User: The target is the CoA-binding domain-containing protein from Planctomycetota bacterium.

Target sequence: MSRGTTVKPRRVAVLGASPDEGKPSHQAVVRYVAAGWTVWPVRPDGAAVAHVPSVRSLADLPEPPDLICVYLNPRRALGELDAIVATGCKILWLNPGADSNADGGATLVAAATARGLRVIEACTLVVLSWGDPWEVANDPSKIATA

Starting minibinder: QLTPKERLKEMEEGFKLMEQQLDEAGGNPSKPHWAQKRQMKRLIAKHHKRVKREEKKKKKKKKKKQ

Predicted complex (target, then binder):
């Protein structure tokens, strides 16, 4: 048995991950993997993303994620809110477009907050470019410290 | 560990992907996303200055060795 610290990787579900390499939601999977996270792309069609096996729904996750990273418009994300809460995850990360005000972003943020979720409204790819999304999720003031 | 130049490149790539997301959202991102964009512009500008100084120091050191 190793005497070194074995730290279980942080777990992220990427809701709305795209198999298209040109999409930011694809690159989020790539960059979270590169950062040492366990990554679960979530797609109804079950298609792999960046060679990472996906699950078809949040209900199929093997364990609670530490973070749910969202690339759905607010109406679709709102429709997932019960499933999000049911995962046991307490942190909802809304990337650009996922909290758009014209599409009900304020309603989504209010509903998620009322359910006890901590909502982060930031581009996760920018944070990954200089820092640790987990530190930002636990202290949003770190969003500007690179 | 990334060098300052490598870090700057990573930051610029992440910013480009953020700009793509903002454009795809139809120009109506939330207030926090606009704030992050402004903050990231400032951080990139600061990092450019750091890289420029480090490149200048490397050129000076290289000239001394010649």

Every structure and change in binding discussed here is a prediction, not a measurement.

What happens with Met18Thr, Gln21Thr, Glu24Tyr and Ser30Thr in the binder?

Advisor: Predicted affinity falls sharply, and no reliable complex emerges. In the starting design, Met18 in helix 1 rests against the target's Cys123 and Val126, and Gln21 against its Pro24 and Pro96. Glu24 is peripheral, while loop residue Ser30 hydrogen-bonds to target Asp99. Threonine may be too short at 18 and 21, but the four effects cannot be separated.

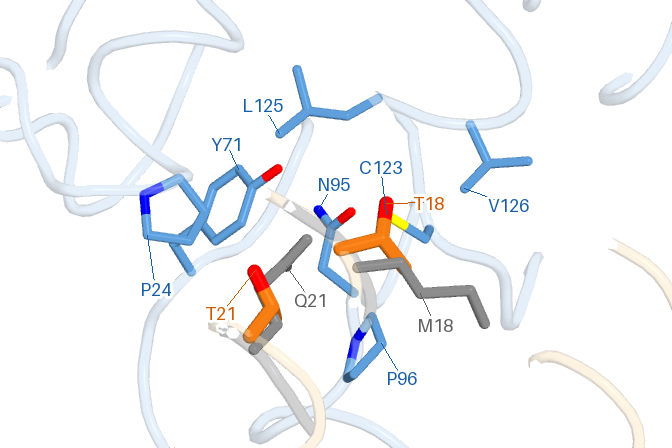
Gln21Thr and Met18Thr near Pro24, Pro96, Cys123 and Val126, with old side chains gray, new ones orange and target residues blue. Only one of the repeated predictions is pictured each time, with dashes for its possible hydrogen bonds; some don't hold up in repeat predictions, and the text doesn't count them.

User: What about Arg7Phe?

Advisor: The predicted effect is negative. Arg7, in helix 1, hydrogen-bonds to the backbone of target Ser129. Phenylalanine lies against target Trp130 instead, which apparently does not repay the lost bond.

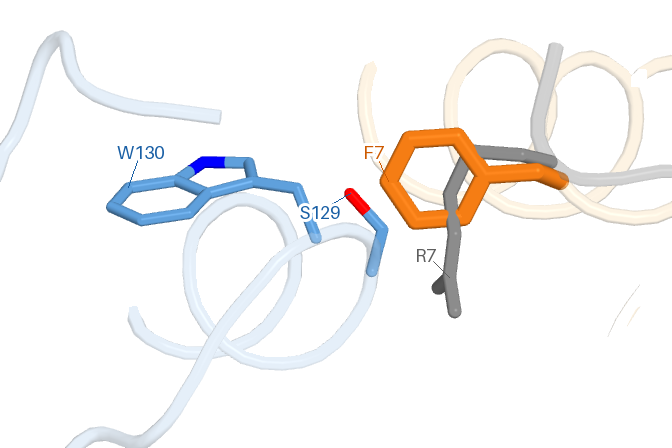
Arg7Phe with target Ser129 and Trp130.

User: And Leu22Ile?

Advisor: Predicted affinity increases greatly, making this the working design. Both side chains meet target Pro96 from helix 1, and the binder's Gln21 now also reaches target Tyr71. The branched isoleucine may seat the helix differently, though such modest contact changes hardly explain the size of the gain.

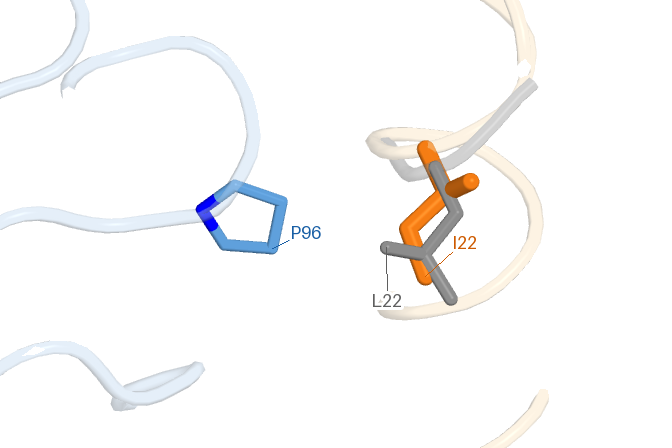
Leu22Ile beside target Pro96.

User: How do Glu6Gln, Met18Ala, Gln21Met and Pro32Ala fare?

Advisor: Predicted affinity decreases steeply, with no dependable binding mode. Glu6 has no lasting contact, but Gln21 hydrogen-bonds to the backbone of target Pro96, and Pro32 in helix 2 leans on target Glu121. Alanine at 18 probably leaves a gap over the target's Cys123 and Val126, although no substitution is isolated.

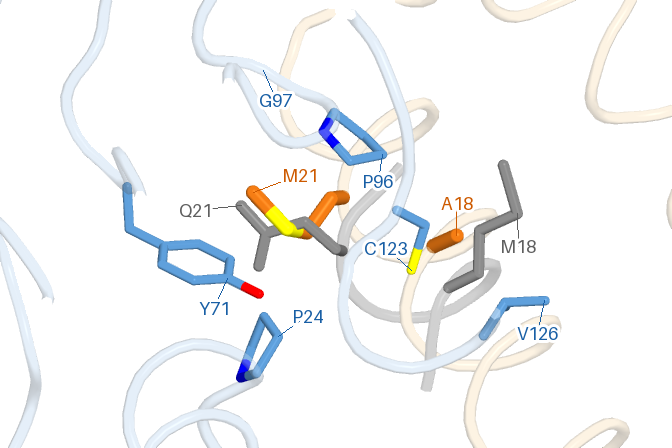
Gln21Met and Met18Ala with target Pro24, Tyr71, Pro96, Cys123 and Val126.

User: What of Glu10Tyr, Gln21Val, Glu24Leu and Leu43Phe?

Advisor: The predicted effect is strongly negative, and the binder's placement becomes uncertain. The variant gives up Glu10's salt bridge to target Arg31, shortens Gln21, removes Glu24's charge near target Lys23 and enlarges Leu43 beside target Ala146. Any of these could contribute.

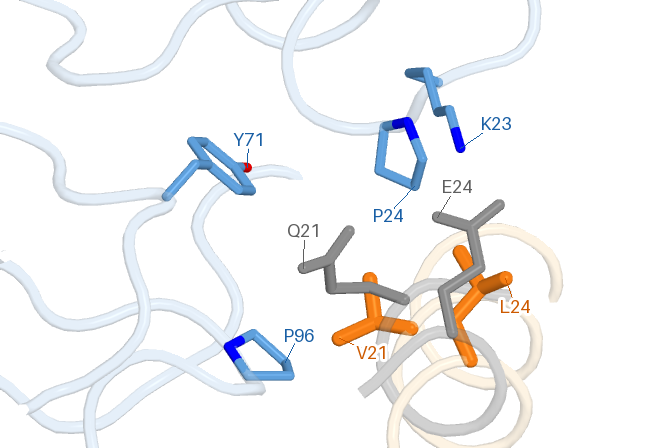
Gln21Val and Glu24Leu laid onto the earlier pose, with target Lys23, Pro24, Tyr71 and Pro96.

User: And Glu13Gln, Gln20Asn, Ala25Glu and Gln39Leu?

Advisor: Predicted affinity falls a long way, leaving no trustworthy complex. In the working design, Glu13 pairs with target Arg31, Gln20 hydrogen-bonds to the backbone of target Gly22, and Gln39 meets target Ala144. Ala25 just grazes the target's Gly97 and Ser100. Lost polar contacts or crowding at 25 are both plausible causes.

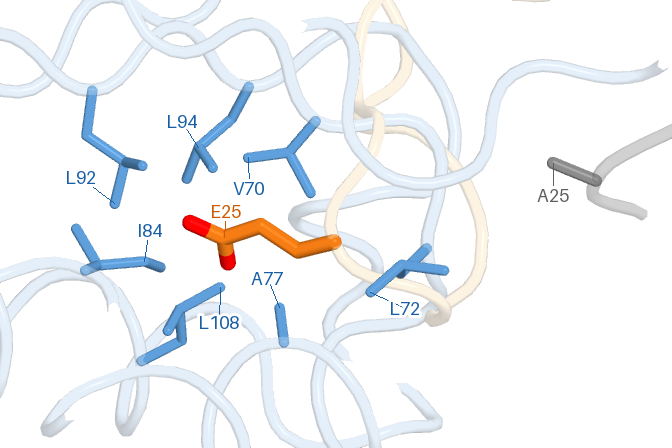
Ala25Glu laid onto the earlier pose, with target residues including Leu72, Leu92 and Leu94.

User: What do Leu17Gln and Gln36Trp do?

Advisor: They bring a large decrease in predicted affinity. Glutamine at 17 keeps leucine's contact with target Leu125 but loses target Gln27. In helix 2, tryptophan at 36 still meets the target's Ala122 and Ile143, but loses Val126 and the hydrogen bond to Cys123's backbone, suggesting a poor fit for the bulky ring. Binder Glu13 also loses its salt bridge. Either substitution could be responsible.

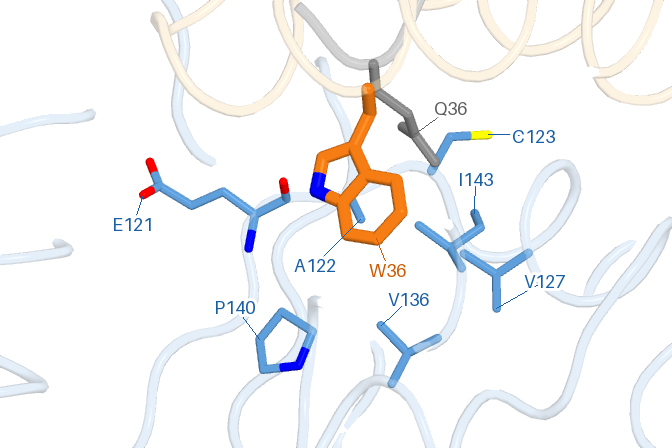
Gln36Trp with target Ala122, Cys123 and Ile143.

User: How about Met11Arg, Gln20Leu, Gln21Gly and Glu24Ala?

Advisor: The predicted effect is heavily negative, and the binder finds no convincing position. Arginine puts a charge where Met11 touches target Trp130, and leucine cannot make Gln20's hydrogen bond. Glycine removes Gln21's side chain and may loosen the helix, while alanine trims the peripheral Glu24. Their separate shares are unknown.

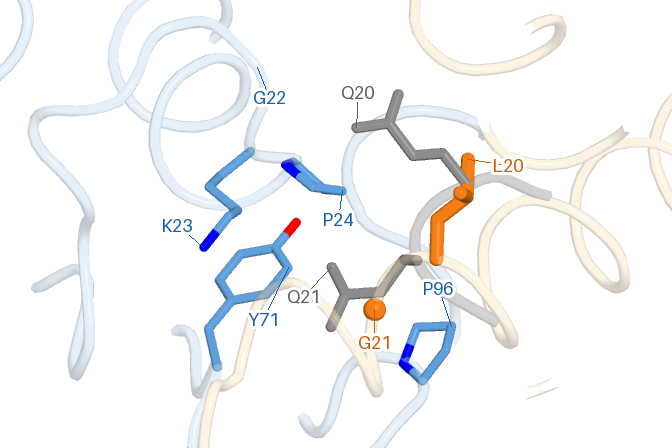
Gln21Gly and Gln20Leu with target Gly22, Pro24, Tyr71 and Pro96.

User: What happens with Leu17Phe and Pro29Val?

Advisor: Predicted affinity rises, and both enter the working design. Phenylalanine retains the target's Gln27 and Leu125 and extends to its Pro24. Loop residue Pro29 has no stable contact, whereas valine reaches target Pro96. Neighboring Asn28 gains a backbone hydrogen bond to target Ser100 and touches target Ala102, although Gln21 loses target Tyr71. Broader nonpolar coverage and a freer loop could both help.

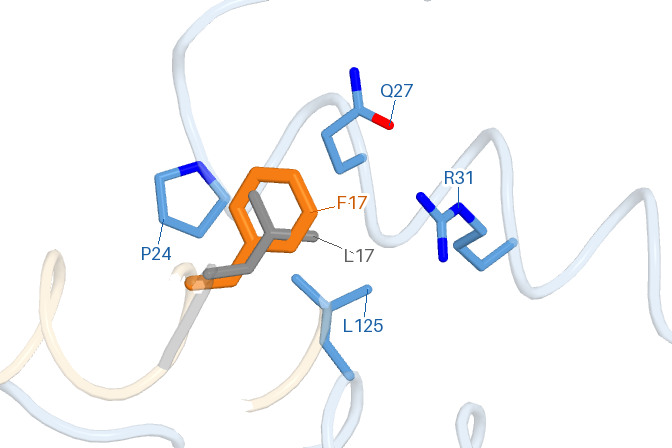
Leu17Phe with target Pro24, Gln27, Arg31 and Leu125.

User: And Glu10Leu, Phe15Leu, Met40Gln and His47Gln?

Advisor: The predicted effect is positive, so all four are carried forward. Leu10 replaces a salt bridge with nonpolar contact against the target's Arg31 and Ser129. Like methionine, Gln40 touches target Val126, but it hydrogen-bonds to target Ser129 and Trp130, which may suit these polar groups better. Position 15 still only brushes Val126, and 47 has no steady partner.

Elsewhere, binder Met18 reaches target Pro96, Gln39 bonds to the backbone of target Ala144, and Glu13 loses its salt bridge. The Arg31 charge pairs thus seem dispensable, though no single substitution can take the credit.

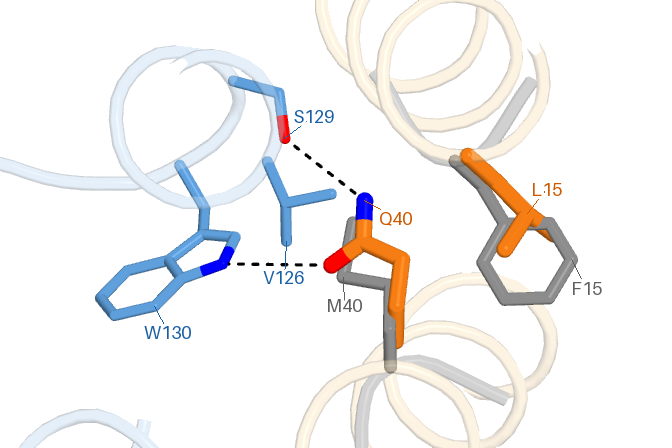
Met40Gln and Phe15Leu with target Val126, Ser129 and Trp130.

User: What about Arg7Tyr and Met18Arg?

Advisor: Predicted affinity decreases drastically, without a credible complex. Tyrosine replaces the arginine that bonds to target Ser129, and the new arginine brings charge to the nonpolar patch of target Pro96, Cys123 and Val126. Burying that charge is probably costly, but Arg7Phe suggests that a ring at 7 hurts too.

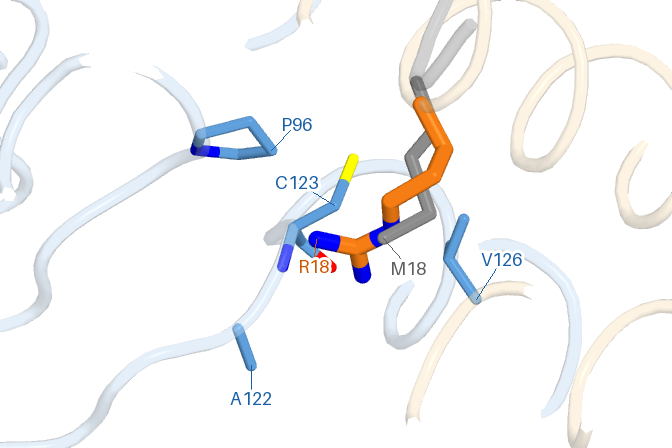
Met18Arg laid onto the earlier pose, with target Pro96, Ala122, Cys123 and Val126.

User: And Leu15Asp alone?

Advisor: Predicted affinity falls sharply, and the binding mode is unresolved. Leu15 only skims target Val126, so lost contact explains little. Aspartate may destabilize helix 1 or place a charge in surroundings that suit leucine and phenylalanine.

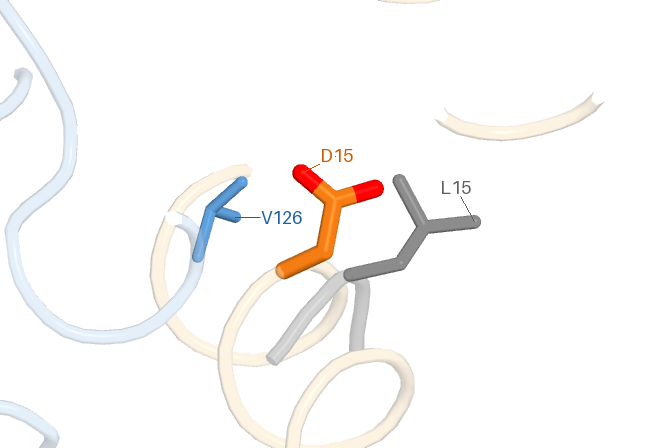
Leu15Asp laid onto the earlier pose, beside target Val126.

User: How do Gln21Met and Lys65Asp fare?

Advisor: Predicted affinity is essentially unchanged, and neither is kept. Methionine preserves the contacts with target Pro24 and Pro96 and adds Tyr71, while position 65, at the end of helix 2, stays off the interface. Length may matter more than polarity at 21, so the earlier loss involving Gln21Met probably came from its companions.

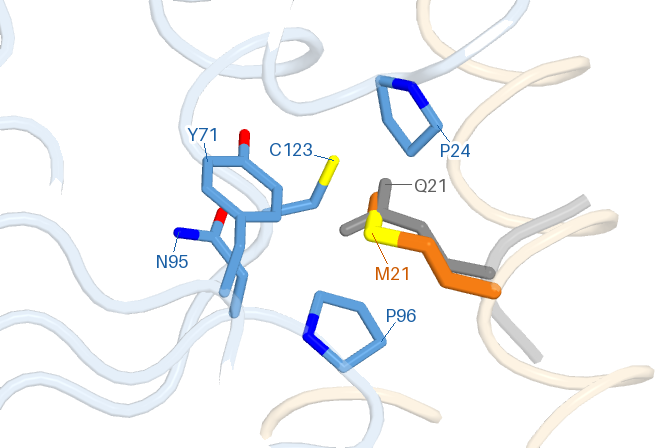
Gln21Met with target Pro24, Tyr71 and Pro96.

User: What of Leu15Lys, Met18Tyr, Ile22Val and Leu43Lys?

Advisor: The predicted effect is very negative, with no reliable placement. Lysines replace leucines near target Val126 and against target Trp130 and Ala146. Tyrosine may crowd Met18's site, and valine shortens Ile22, which by now only grazes target Pro96. The cause cannot be narrowed to one.

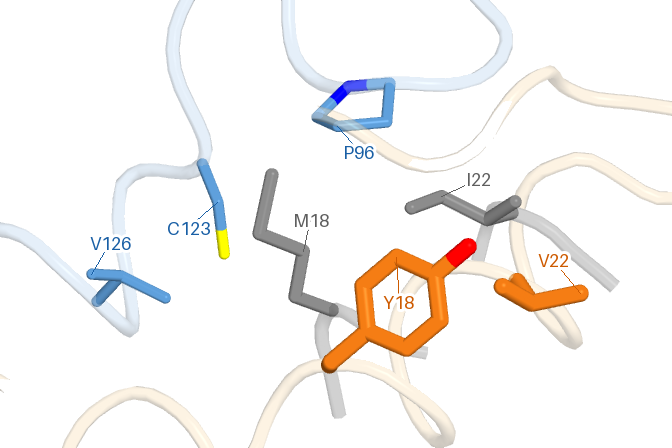
Met18Tyr and Ile22Val with target Pro96, Cys123 and Val126.

User: What does Gly14Ile do?

Advisor: Predicted affinity decreases greatly. Gly14, in helix 1, lightly touches the target's Cys123, Leu125 and Val126. Isoleucine presses against Leu125, Val126 and Ser129, but binder Arg7, Leu10 and Met11 all lose Ser129. Despite new contacts with target Gly22 and Asp99, the added bulk seems to wedge this end of the helix away.

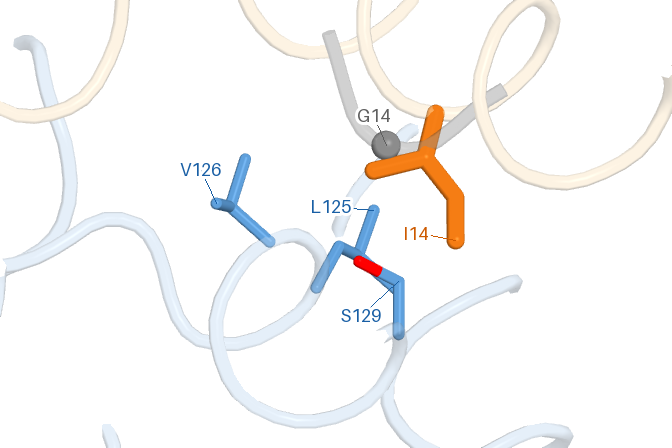
Gly14Ile with target Leu125, Val126 and Ser129.

User: And Arg7Gln with Val29Asn?

Advisor: Predicted affinity falls. Glutamine keeps the hydrogen bond to target Ser129, while Asn29 exchanges valine's contact with target Pro96 for a backbone bond to target Asn101. Binder His33 adds contact with target Asp99, but Leu10, Met18 and Asn28 lose target Ser129, Pro96 and Ala102, respectively. Thinner nonpolar contact may be the reason, though neither substitution is isolated.

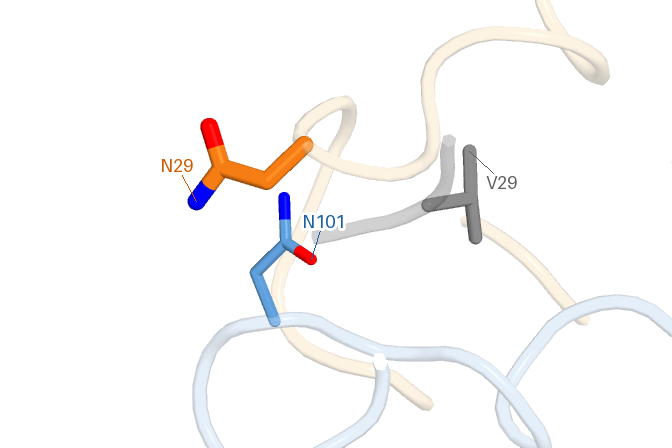
Val29Asn near target Asn101, with the old binder laid onto the new pose.

User: What about Lys58Asn?

Advisor: The predicted effect is neutral, and the working design stands. Neither side chain makes steady contact with the target from this part of helix 2.

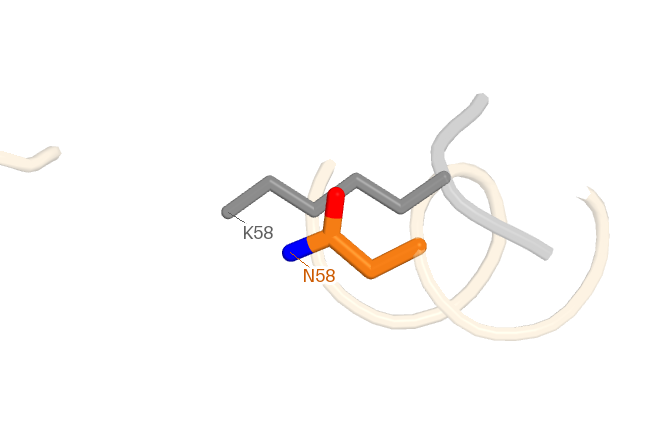
Lys58Asn, with no target residue close enough to be drawn.

User: Which design is best overall, and what does this target want?

Advisor: The best carries Glu10Leu, Phe15Leu, Leu17Phe, Leu22Ile, Pro29Val, Met40Gln and His47Gln. Its modelled interface is confident, and its predicted affinity is far above the starting design's.

Final sequence: QLTPKERLKLMEEGLKFMEQQIDEAGGNVSKPHWAQKRQQKRLIAKQHKRVKREEKKKKKKKKKKQ

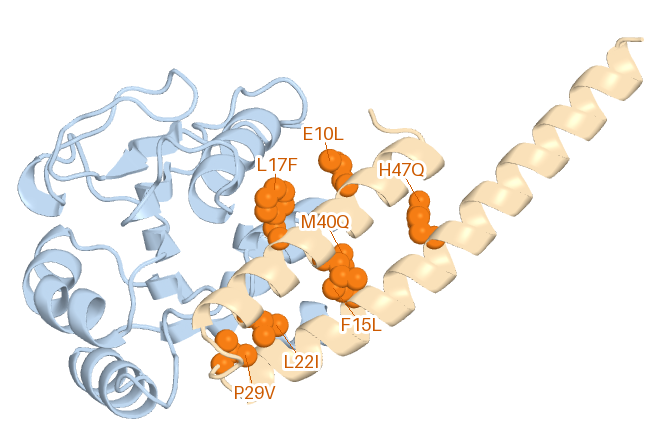
The final complex, with the target pale blue, the binder pale orange and side chains that differ from the start as orange spheres.

The predictions favor nonpolar coverage of the target's Pro24, Pro96, Cys123, Leu125 and Val126, supplied by binder Phe17, Met18 and Val29, with a long side chain at 21. Isoleucine at 22 is the one gain traced to a single substitution. Leucines at 10 and 43 extend the coverage toward target Arg31 and Trp130.

Around these, the favored design places hydrogen bonds from binder Arg7 and Gln40 to target Ser129, from Gln20 to target Gly22, and from Gln36 to target Cys123. Binder Ser30 and His33 both bond to target Asp99, although His33 is never varied.

The predictions argue against bulk at 14, aspartate at 15 and an aromatic ring at 7. Less certainly, because those substitutions come in groups, they disfavor replacing Met18, shortening 21, putting tryptophan at 36 or adding charge at 11 and 43.